Designing a nanobody against elongation factor P

The target is a Sphingomonadales sequence annotated as elongation factor P, possibly just one domain of the protein. The site spans strands, loops and a little helix, mixing hydrophobic side chains with acidic and basic ones.

The target sequence: MPILVAAVCLAAPAPALSQSGAPLTTLPVGRYQCSLPGDAGGAAWVPIEELRFSIKNASRYLSPQGDGTYLMRGKELVFTRGPLKDQRFQRMGTSILRKIGVDGSLSRLRCVRTGPLQ

The starting binder, a 119-residue nanobody: QVQLQESGGGLVQAGGSLRLSCAASGTIGNVIFMGWYRQAPGKQREWVAGILDTGSTYYADFVKGRFTISRDNAKNTVFLQMNSLKPEDTAVYYCNRLYDTASGASSPWGKGTQVTVSS

Numbering runs sequentially along each chain, without an antibody scheme. Structures and binding effects alike are computed from modelled interfaces, not measured. Each mutant is built on and compared with the best design so far, the incumbent. Mutations are always in the binder, and CDR1, CDR2 and CDR3 are its recognition loops.

We begin with Leu52 to Tyr and Ser56 to Arg, both in CDR2. The starting design has no reliably modelled position on the target, so neither old residue has known contacts. The predicted effect on binding is strongly favorable, and both mutations are kept. Tyr52 hydrogen-bonds to the backbone of target Glu50 and rests on Leu51 and Leu84, while Arg56 lies against target Lys85. Either longer side chain could be helping to seat the loop.

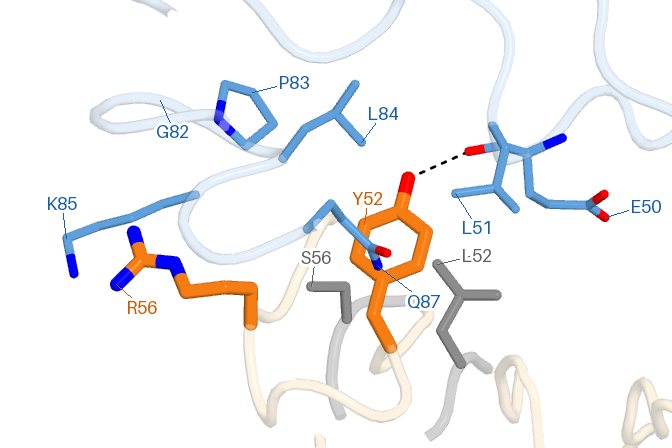
Leu52 to Tyr and Ser56 to Arg near target Glu50, Leu51, Leu84 and Lys85, with old side chains gray, new ones orange and target residues blue. In every panel, a dashed line is a polar contact in that particular model; the text follows the consensus of the predictions, so the two can differ.

Next come Asp53 to Glu and Tyr58 to His. Asp53 hydrogen-bonds to target Gln87, forms a salt bridge with Lys99 and touches Val102; Tyr58 contacts target Glu50 and Gln65. The pair is predicted to make the binder far less sticky. Glu53 keeps the salt bridge but loses Gln87, and His58 trades Glu50 for Pro83. Binder Ile32 also leaves target Leu36 and Leu109, so matching the charge may not preserve the fit.

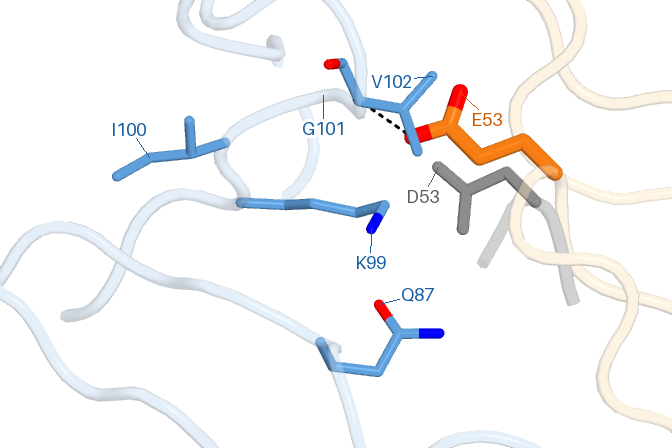
Asp53 to Glu beside target Gln87, Lys99 and Val102.

Phe33 to Arg changes a CDR1 residue lying against target Glu50, and Tyr59 to Lys changes one with no lasting contact. With both, the expected result is an improvement in binding, and they join the incumbent. Arg33 adds a salt bridge to Glu50, while Lys59 stays out of contact, making charge pairing the likelier explanation. Binder Ala105 also gains a backbone hydrogen bond with target Pro37.

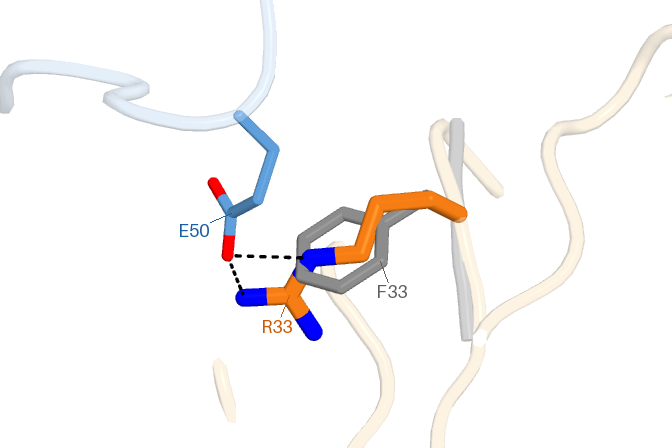
Phe33 to Arg beside target Glu50.

Arg33 to Glu alters that Glu50 partner, together with Thr54 to Ser, where the threonine rests on target Asp86 and Gln87. This mutant behaves in the model as a severely compromised binder. It cannot be placed reliably. Repulsion between Glu33 and Glu50 is plausible, though losing the threonine's methyl may contribute.

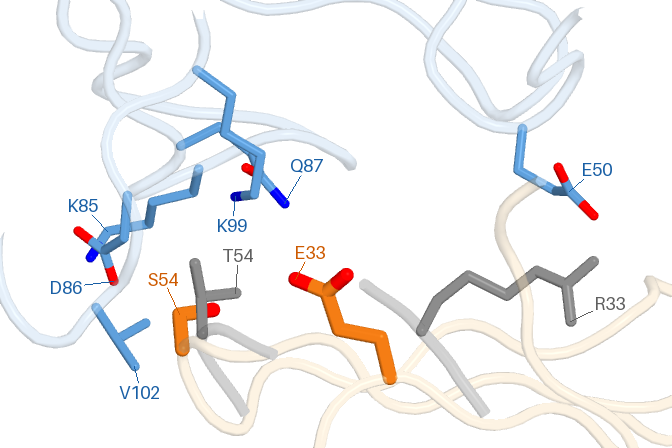
Arg33 to Glu and Thr54 to Ser, laid onto the earlier pose near target Glu50, Asp86 and Gln87.

Tyr52 to Arg comes with Leu98 to Ile in CDR3. Tyr52 contacts target Glu50, Leu51 and Leu84, and Leu98 touches target Leu36 and Ile48. The modelled interface binds much worse, and no dependable pose emerges. A charge beside the target's leucines seems a bigger disturbance than exchanging one hydrophobic isomer for another.

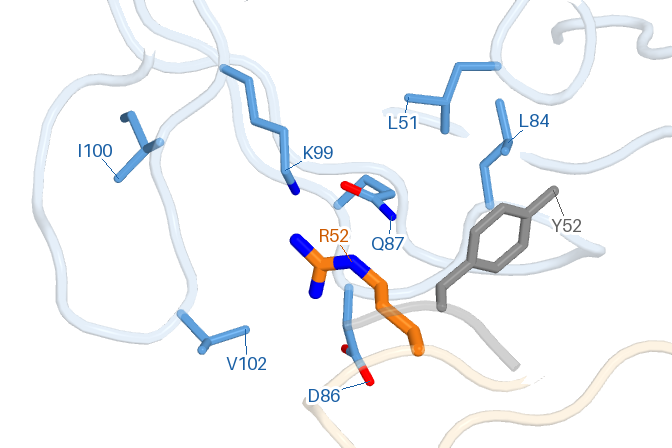
Tyr52 to Arg, laid onto the earlier pose near target Leu51, Leu84 and Lys99.

Leu98 to Asn revisits the Leu36 and Ile48 contact, alongside Ala105 to Met. Ala105 sits against target Leu36 and Val46 and bonds to the Pro37 backbone. The binder shows a predicted loss of affinity. Asn98 only grazes Leu36, and Met105 keeps Leu36 but loses Val46 and Pro37. The patch probably suits neither a polar amide nor the extra bulk.

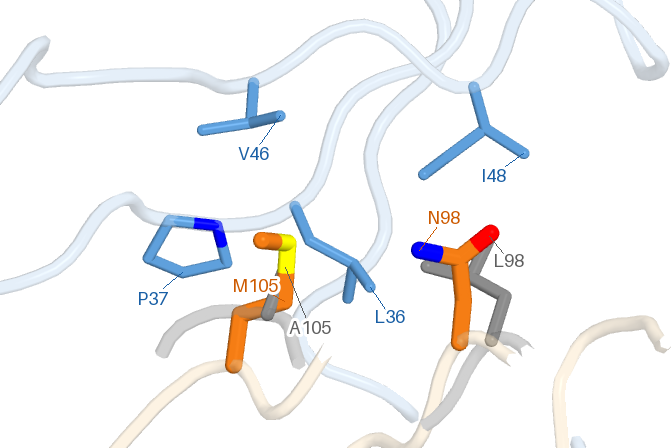
Ala105 to Met and Leu98 to Asn near target Leu36, Pro37, Val46 and Ile48.

Arg33 to His replaces the salt-bridge partner of target Glu50, and Gly104 to Asp replaces a residue skimming target Pro37 through Asp39 and Arg108. The computed effect is strongly unfavorable. His33 touches Glu50 without a salt bridge, and Asp104 sits close to target Asp39. The likely cost is an attraction removed and a repulsion added.

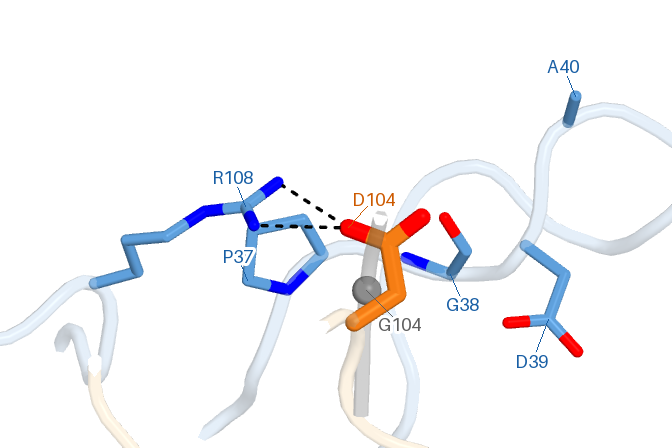
Gly104 to Asp near target Gly38, Asp39 and Arg108.

Asp53 to Leu and Thr54 to Asn change neighbors that together contact target Asp86, Gln87, Lys99 and Val102. They leave the binder far less sticky in the prediction, with no trustworthy placement. Leucine can form neither the salt bridge nor the hydrogen bond of Asp53, which may explain much of the loss.

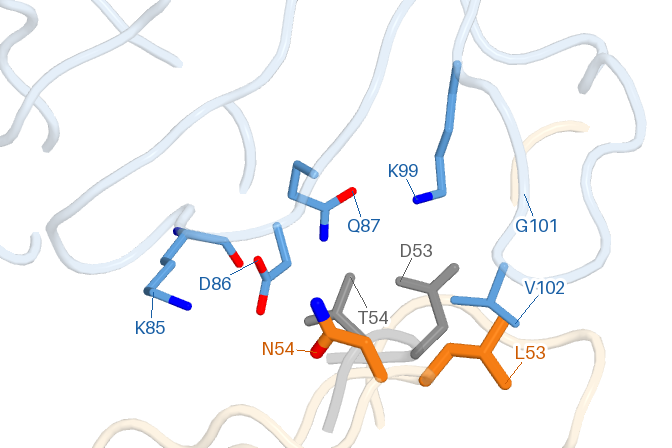
Asp53 to Leu and Thr54 to Asn, laid onto the earlier pose near target Asp86, Gln87 and Lys99.

Now take Arg56 to Glu and Leu98 to His, whose old side chains touch target Lys85 and the Leu36 and Ile48 patch, respectively. Were the binder to adopt both, a large loss of binding would be expected. Glu56 ends up near target Asp86, so the nearby lysine apparently does not make this a good home for an acid. His98 also loses Ile48.

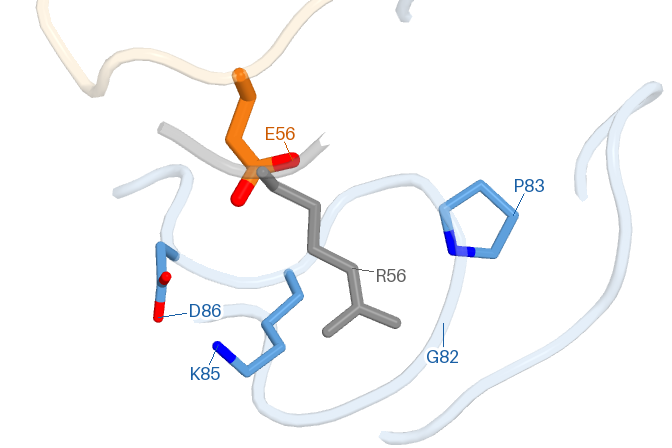
Arg56 to Glu near target Lys85 and Asp86.

Ile32 to Glu is paired with Tyr58 to Leu. Ile32 lies against target Lys99 and Leu109, and Tyr58 against target Gln65. The model treats this as a badly weakened binder and finds no convincing pose. Glutamate might pair with the lysine, but would probably bring its charge against Leu109. Losing the ring at 58 could matter too.

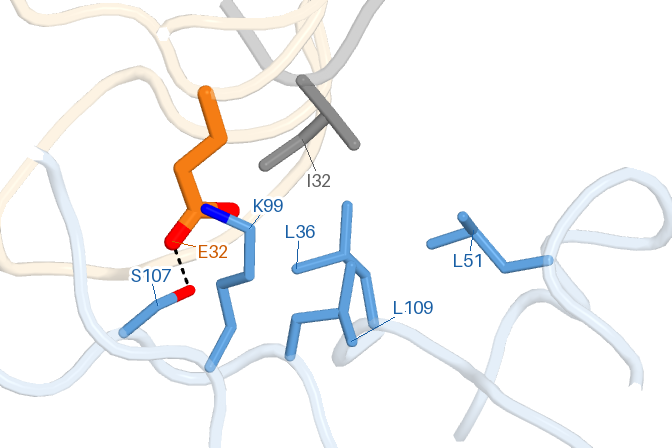
Ile32 to Glu near target Leu36, Lys99 and Leu109.

Ile32 to Leu changes the same Lys99 and Leu109 contact, with Tyr99 to Asn at a residue that brushes target Leu36. This interface is predicted to bind worse. Leu32 keeps both partners and Asn99 has no lasting contact, while binder Tyr37 and Arg33 lose some of their hold on target Glu50. The contacts do not single out a cause.

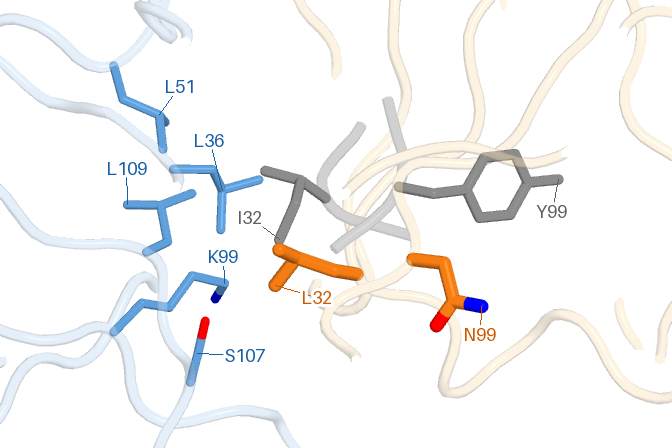
Ile32 to Leu and Tyr99 to Asn near target Leu36, Lys99 and Leu109.

Tyr52 to Leu restores the original residue in place of a ring touching target Glu50, Leu51 and Leu84. It comes with Leu98 to Ile, at the Leu36 and Ile48 patch. The binder shows a predicted gain in affinity, and both mutations are carried forward. Leu52 touches only Leu51 and Ile98 only Ile48, so the thinner contacts do not explain the gain. Since Ile98 is acceptable here, Arg52 looks the likelier problem in their earlier pairing.

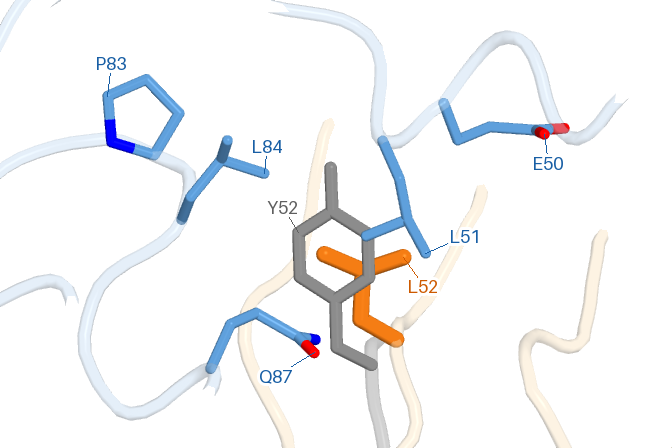
Tyr52 to Leu near target Glu50, Leu51 and Leu84.

Leu52 to Pro and Tyr99 to Lys replace residues that touch target Leu51 and graze target Leu36, respectively. The predicted effect is sharply unfavorable. Pro52 contacts Glu50 instead, and Lys99 of the binder remains peripheral. Binder Asp53 loses its bond to target Gln87, suggesting that proline distorts CDR2.

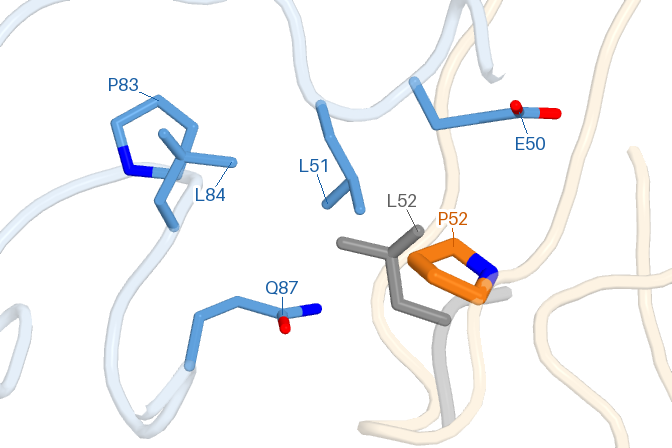
Leu52 to Pro near target Glu50, Leu51 and Gln87.

Asn30 to Met comes with Thr101 to Arg. Asn30 hydrogen-bonds to target Asp103 and Ser105, while Thr101 lightly touches target Arg108. The modelled binder becomes much less sticky. Its pose shifts, with Met30 lying along target Gly101 through Asp103 and Arg101 still only brushing Arg108. Packing apparently fails to replace the hydrogen bonds, and the neighboring arginines may repel.

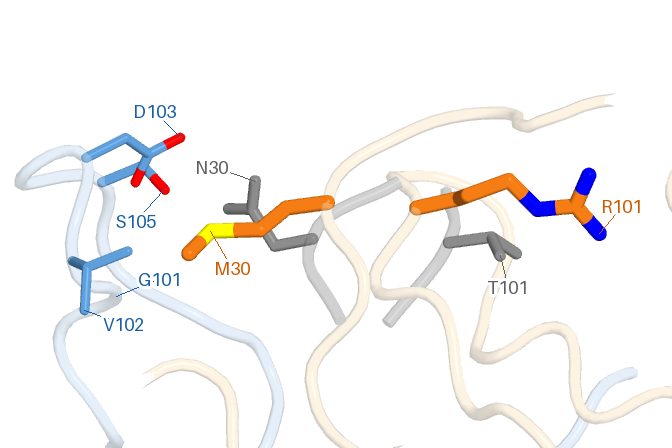
Asn30 to Met and Thr101 to Arg near target Val102, Asp103 and Ser105.

Thr54 to Ser returns, at the contact with target Asp86 and Gln87, now with Ile98 to Leu, at target Ile48. The expected result is a loss of binding. Leu98 regains Leu36, but Ser54 only skims its neighbors, and binder Asp100 loses its bond to the backbone of target Arg108. The missing methyl may matter, though the two mutations cannot be separated.

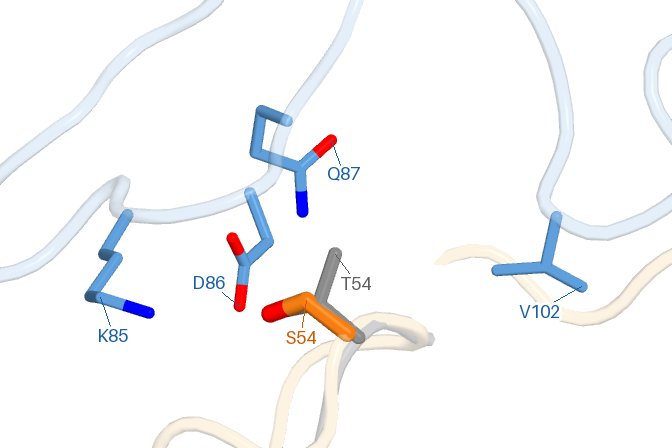
Thr54 to Ser near target Lys85, Asp86 and Gln87.

Asp53 to Leu is tried with Ile98 to Val. Asp53 engages target Gln87, Lys99 and Val102, and Ile98 touches target Ile48. The mutant is computed to be a far poorer binder. It sits differently, with Val98 on Leu36 and Ile48 but Leu53 making no stable contact. Both Leu53 mutants are consistent with the aspartate serving as an anchor.

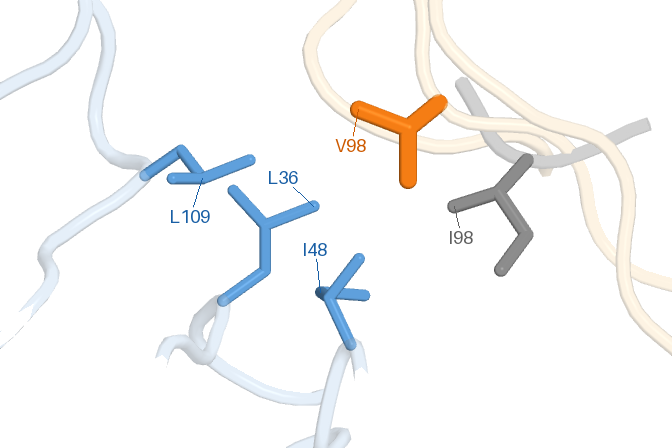
Ile98 to Val near target Leu36, Ile48 and Leu109.

Thr54 to Ser, against target Asp86 and Gln87, is now combined with Gly104 to Asn, at the edge of the target's Pro37 to Asp39 stretch. The predicted interface binds much worse. Ser54 hydrogen-bonds to Gln87 and the Asn104 backbone to Asp39, but binder Asp100 and Ala105 lose their bonds to the target backbone. Glycine may allow a CDR3 shape that larger residues disturb.

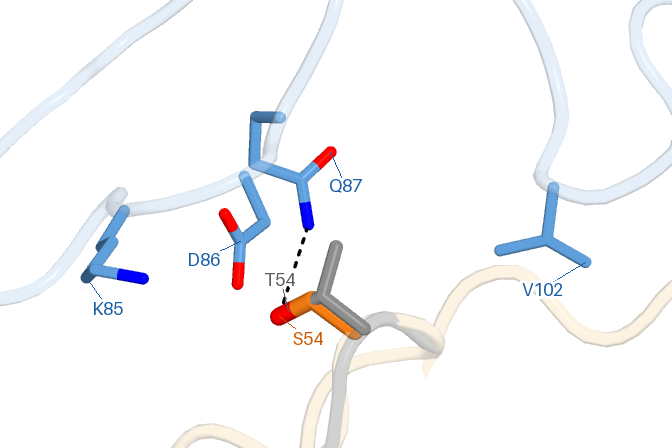
Thr54 to Ser beside target Asp86, Gln87 and Val102.

Thr54 to Ile changes the Asp86 and Gln87 contact, alongside Ser103 to Thr, where the serine skims target Gly38 through Ala40 and Arg108. The binder shows a large predicted drop in affinity. Ile54 keeps only Gln87, Thr103 remains marginal, and binder Ile32 leaves target Lys99 and Leu109 for Leu36. A larger, purely hydrophobic residue may fit this polar spot poorly.

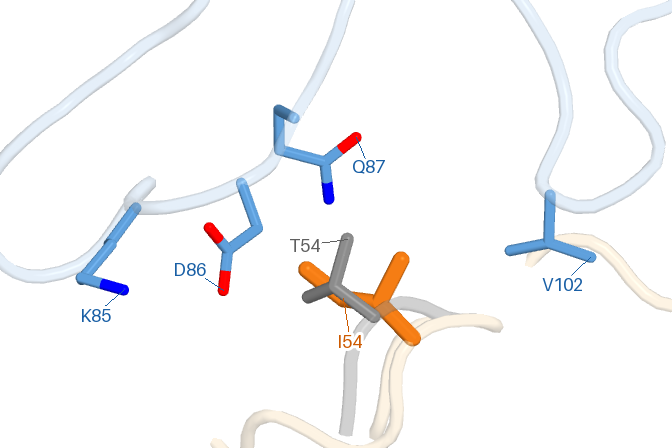
Thr54 to Ile near target Lys85, Asp86 and Gln87.

The best design overall is the incumbent from Tyr52 to Leu with Leu98 to Ile. It differs from the start by Phe33 to Arg, Ser56 to Arg, Tyr59 to Lys and Leu98 to Ile, and is predicted to bind far better, with a confidently modelled interface.

Its sequence: QVQLQESGGGLVQAGGSLRLSCAASGTIGNVIRMGWYRQAPGKQREWVAGILDTGRTYKADFVKGRFTISRDNAKNTVFLQMNSLKPEDTAVYYCNRIYDTASGASSPWGKGTQVTVSS

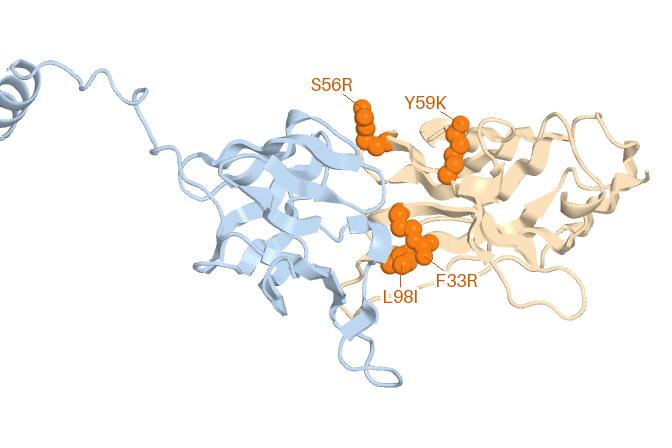
The final complex, with the target pale blue, the binder pale orange and side chains that differ from the start as orange spheres.

Every mutant carries two mutations, so preferences at single positions are inferences. The predictions favor complementary charges: binder Arg33 against target Glu50, and the short acid Asp53 against target Lys99 and Gln87. Around these, they favor Asn30 bonding to target Asp103 and Ser105, Thr54 on target Asp86 and Gln87, Tyr58 on target Glu50 and Gln65, and Arg56 lying along target Lys85 and bonding to the Gly82 backbone.

The hydrophobic contacts appear to want aliphatic side chains: binder Ile32 on target Leu109, Leu52 on target Leu51, Ile98 on target Ile48, and a small Ala105 on target Leu36 and Val46. CDR3 seems best with Gly104 retained and its hydrogen bonds intact, from Asp100 to target Ser107 and Arg108, Ala102 to target Arg108, and Ala105 to target Pro37. The predictions argue against acids at binder positions 32, 33, 56 and 104, arginine or proline at 52, polar residues at 98, and trading the polar side chains at 30, 53 and 54 for hydrophobic ones.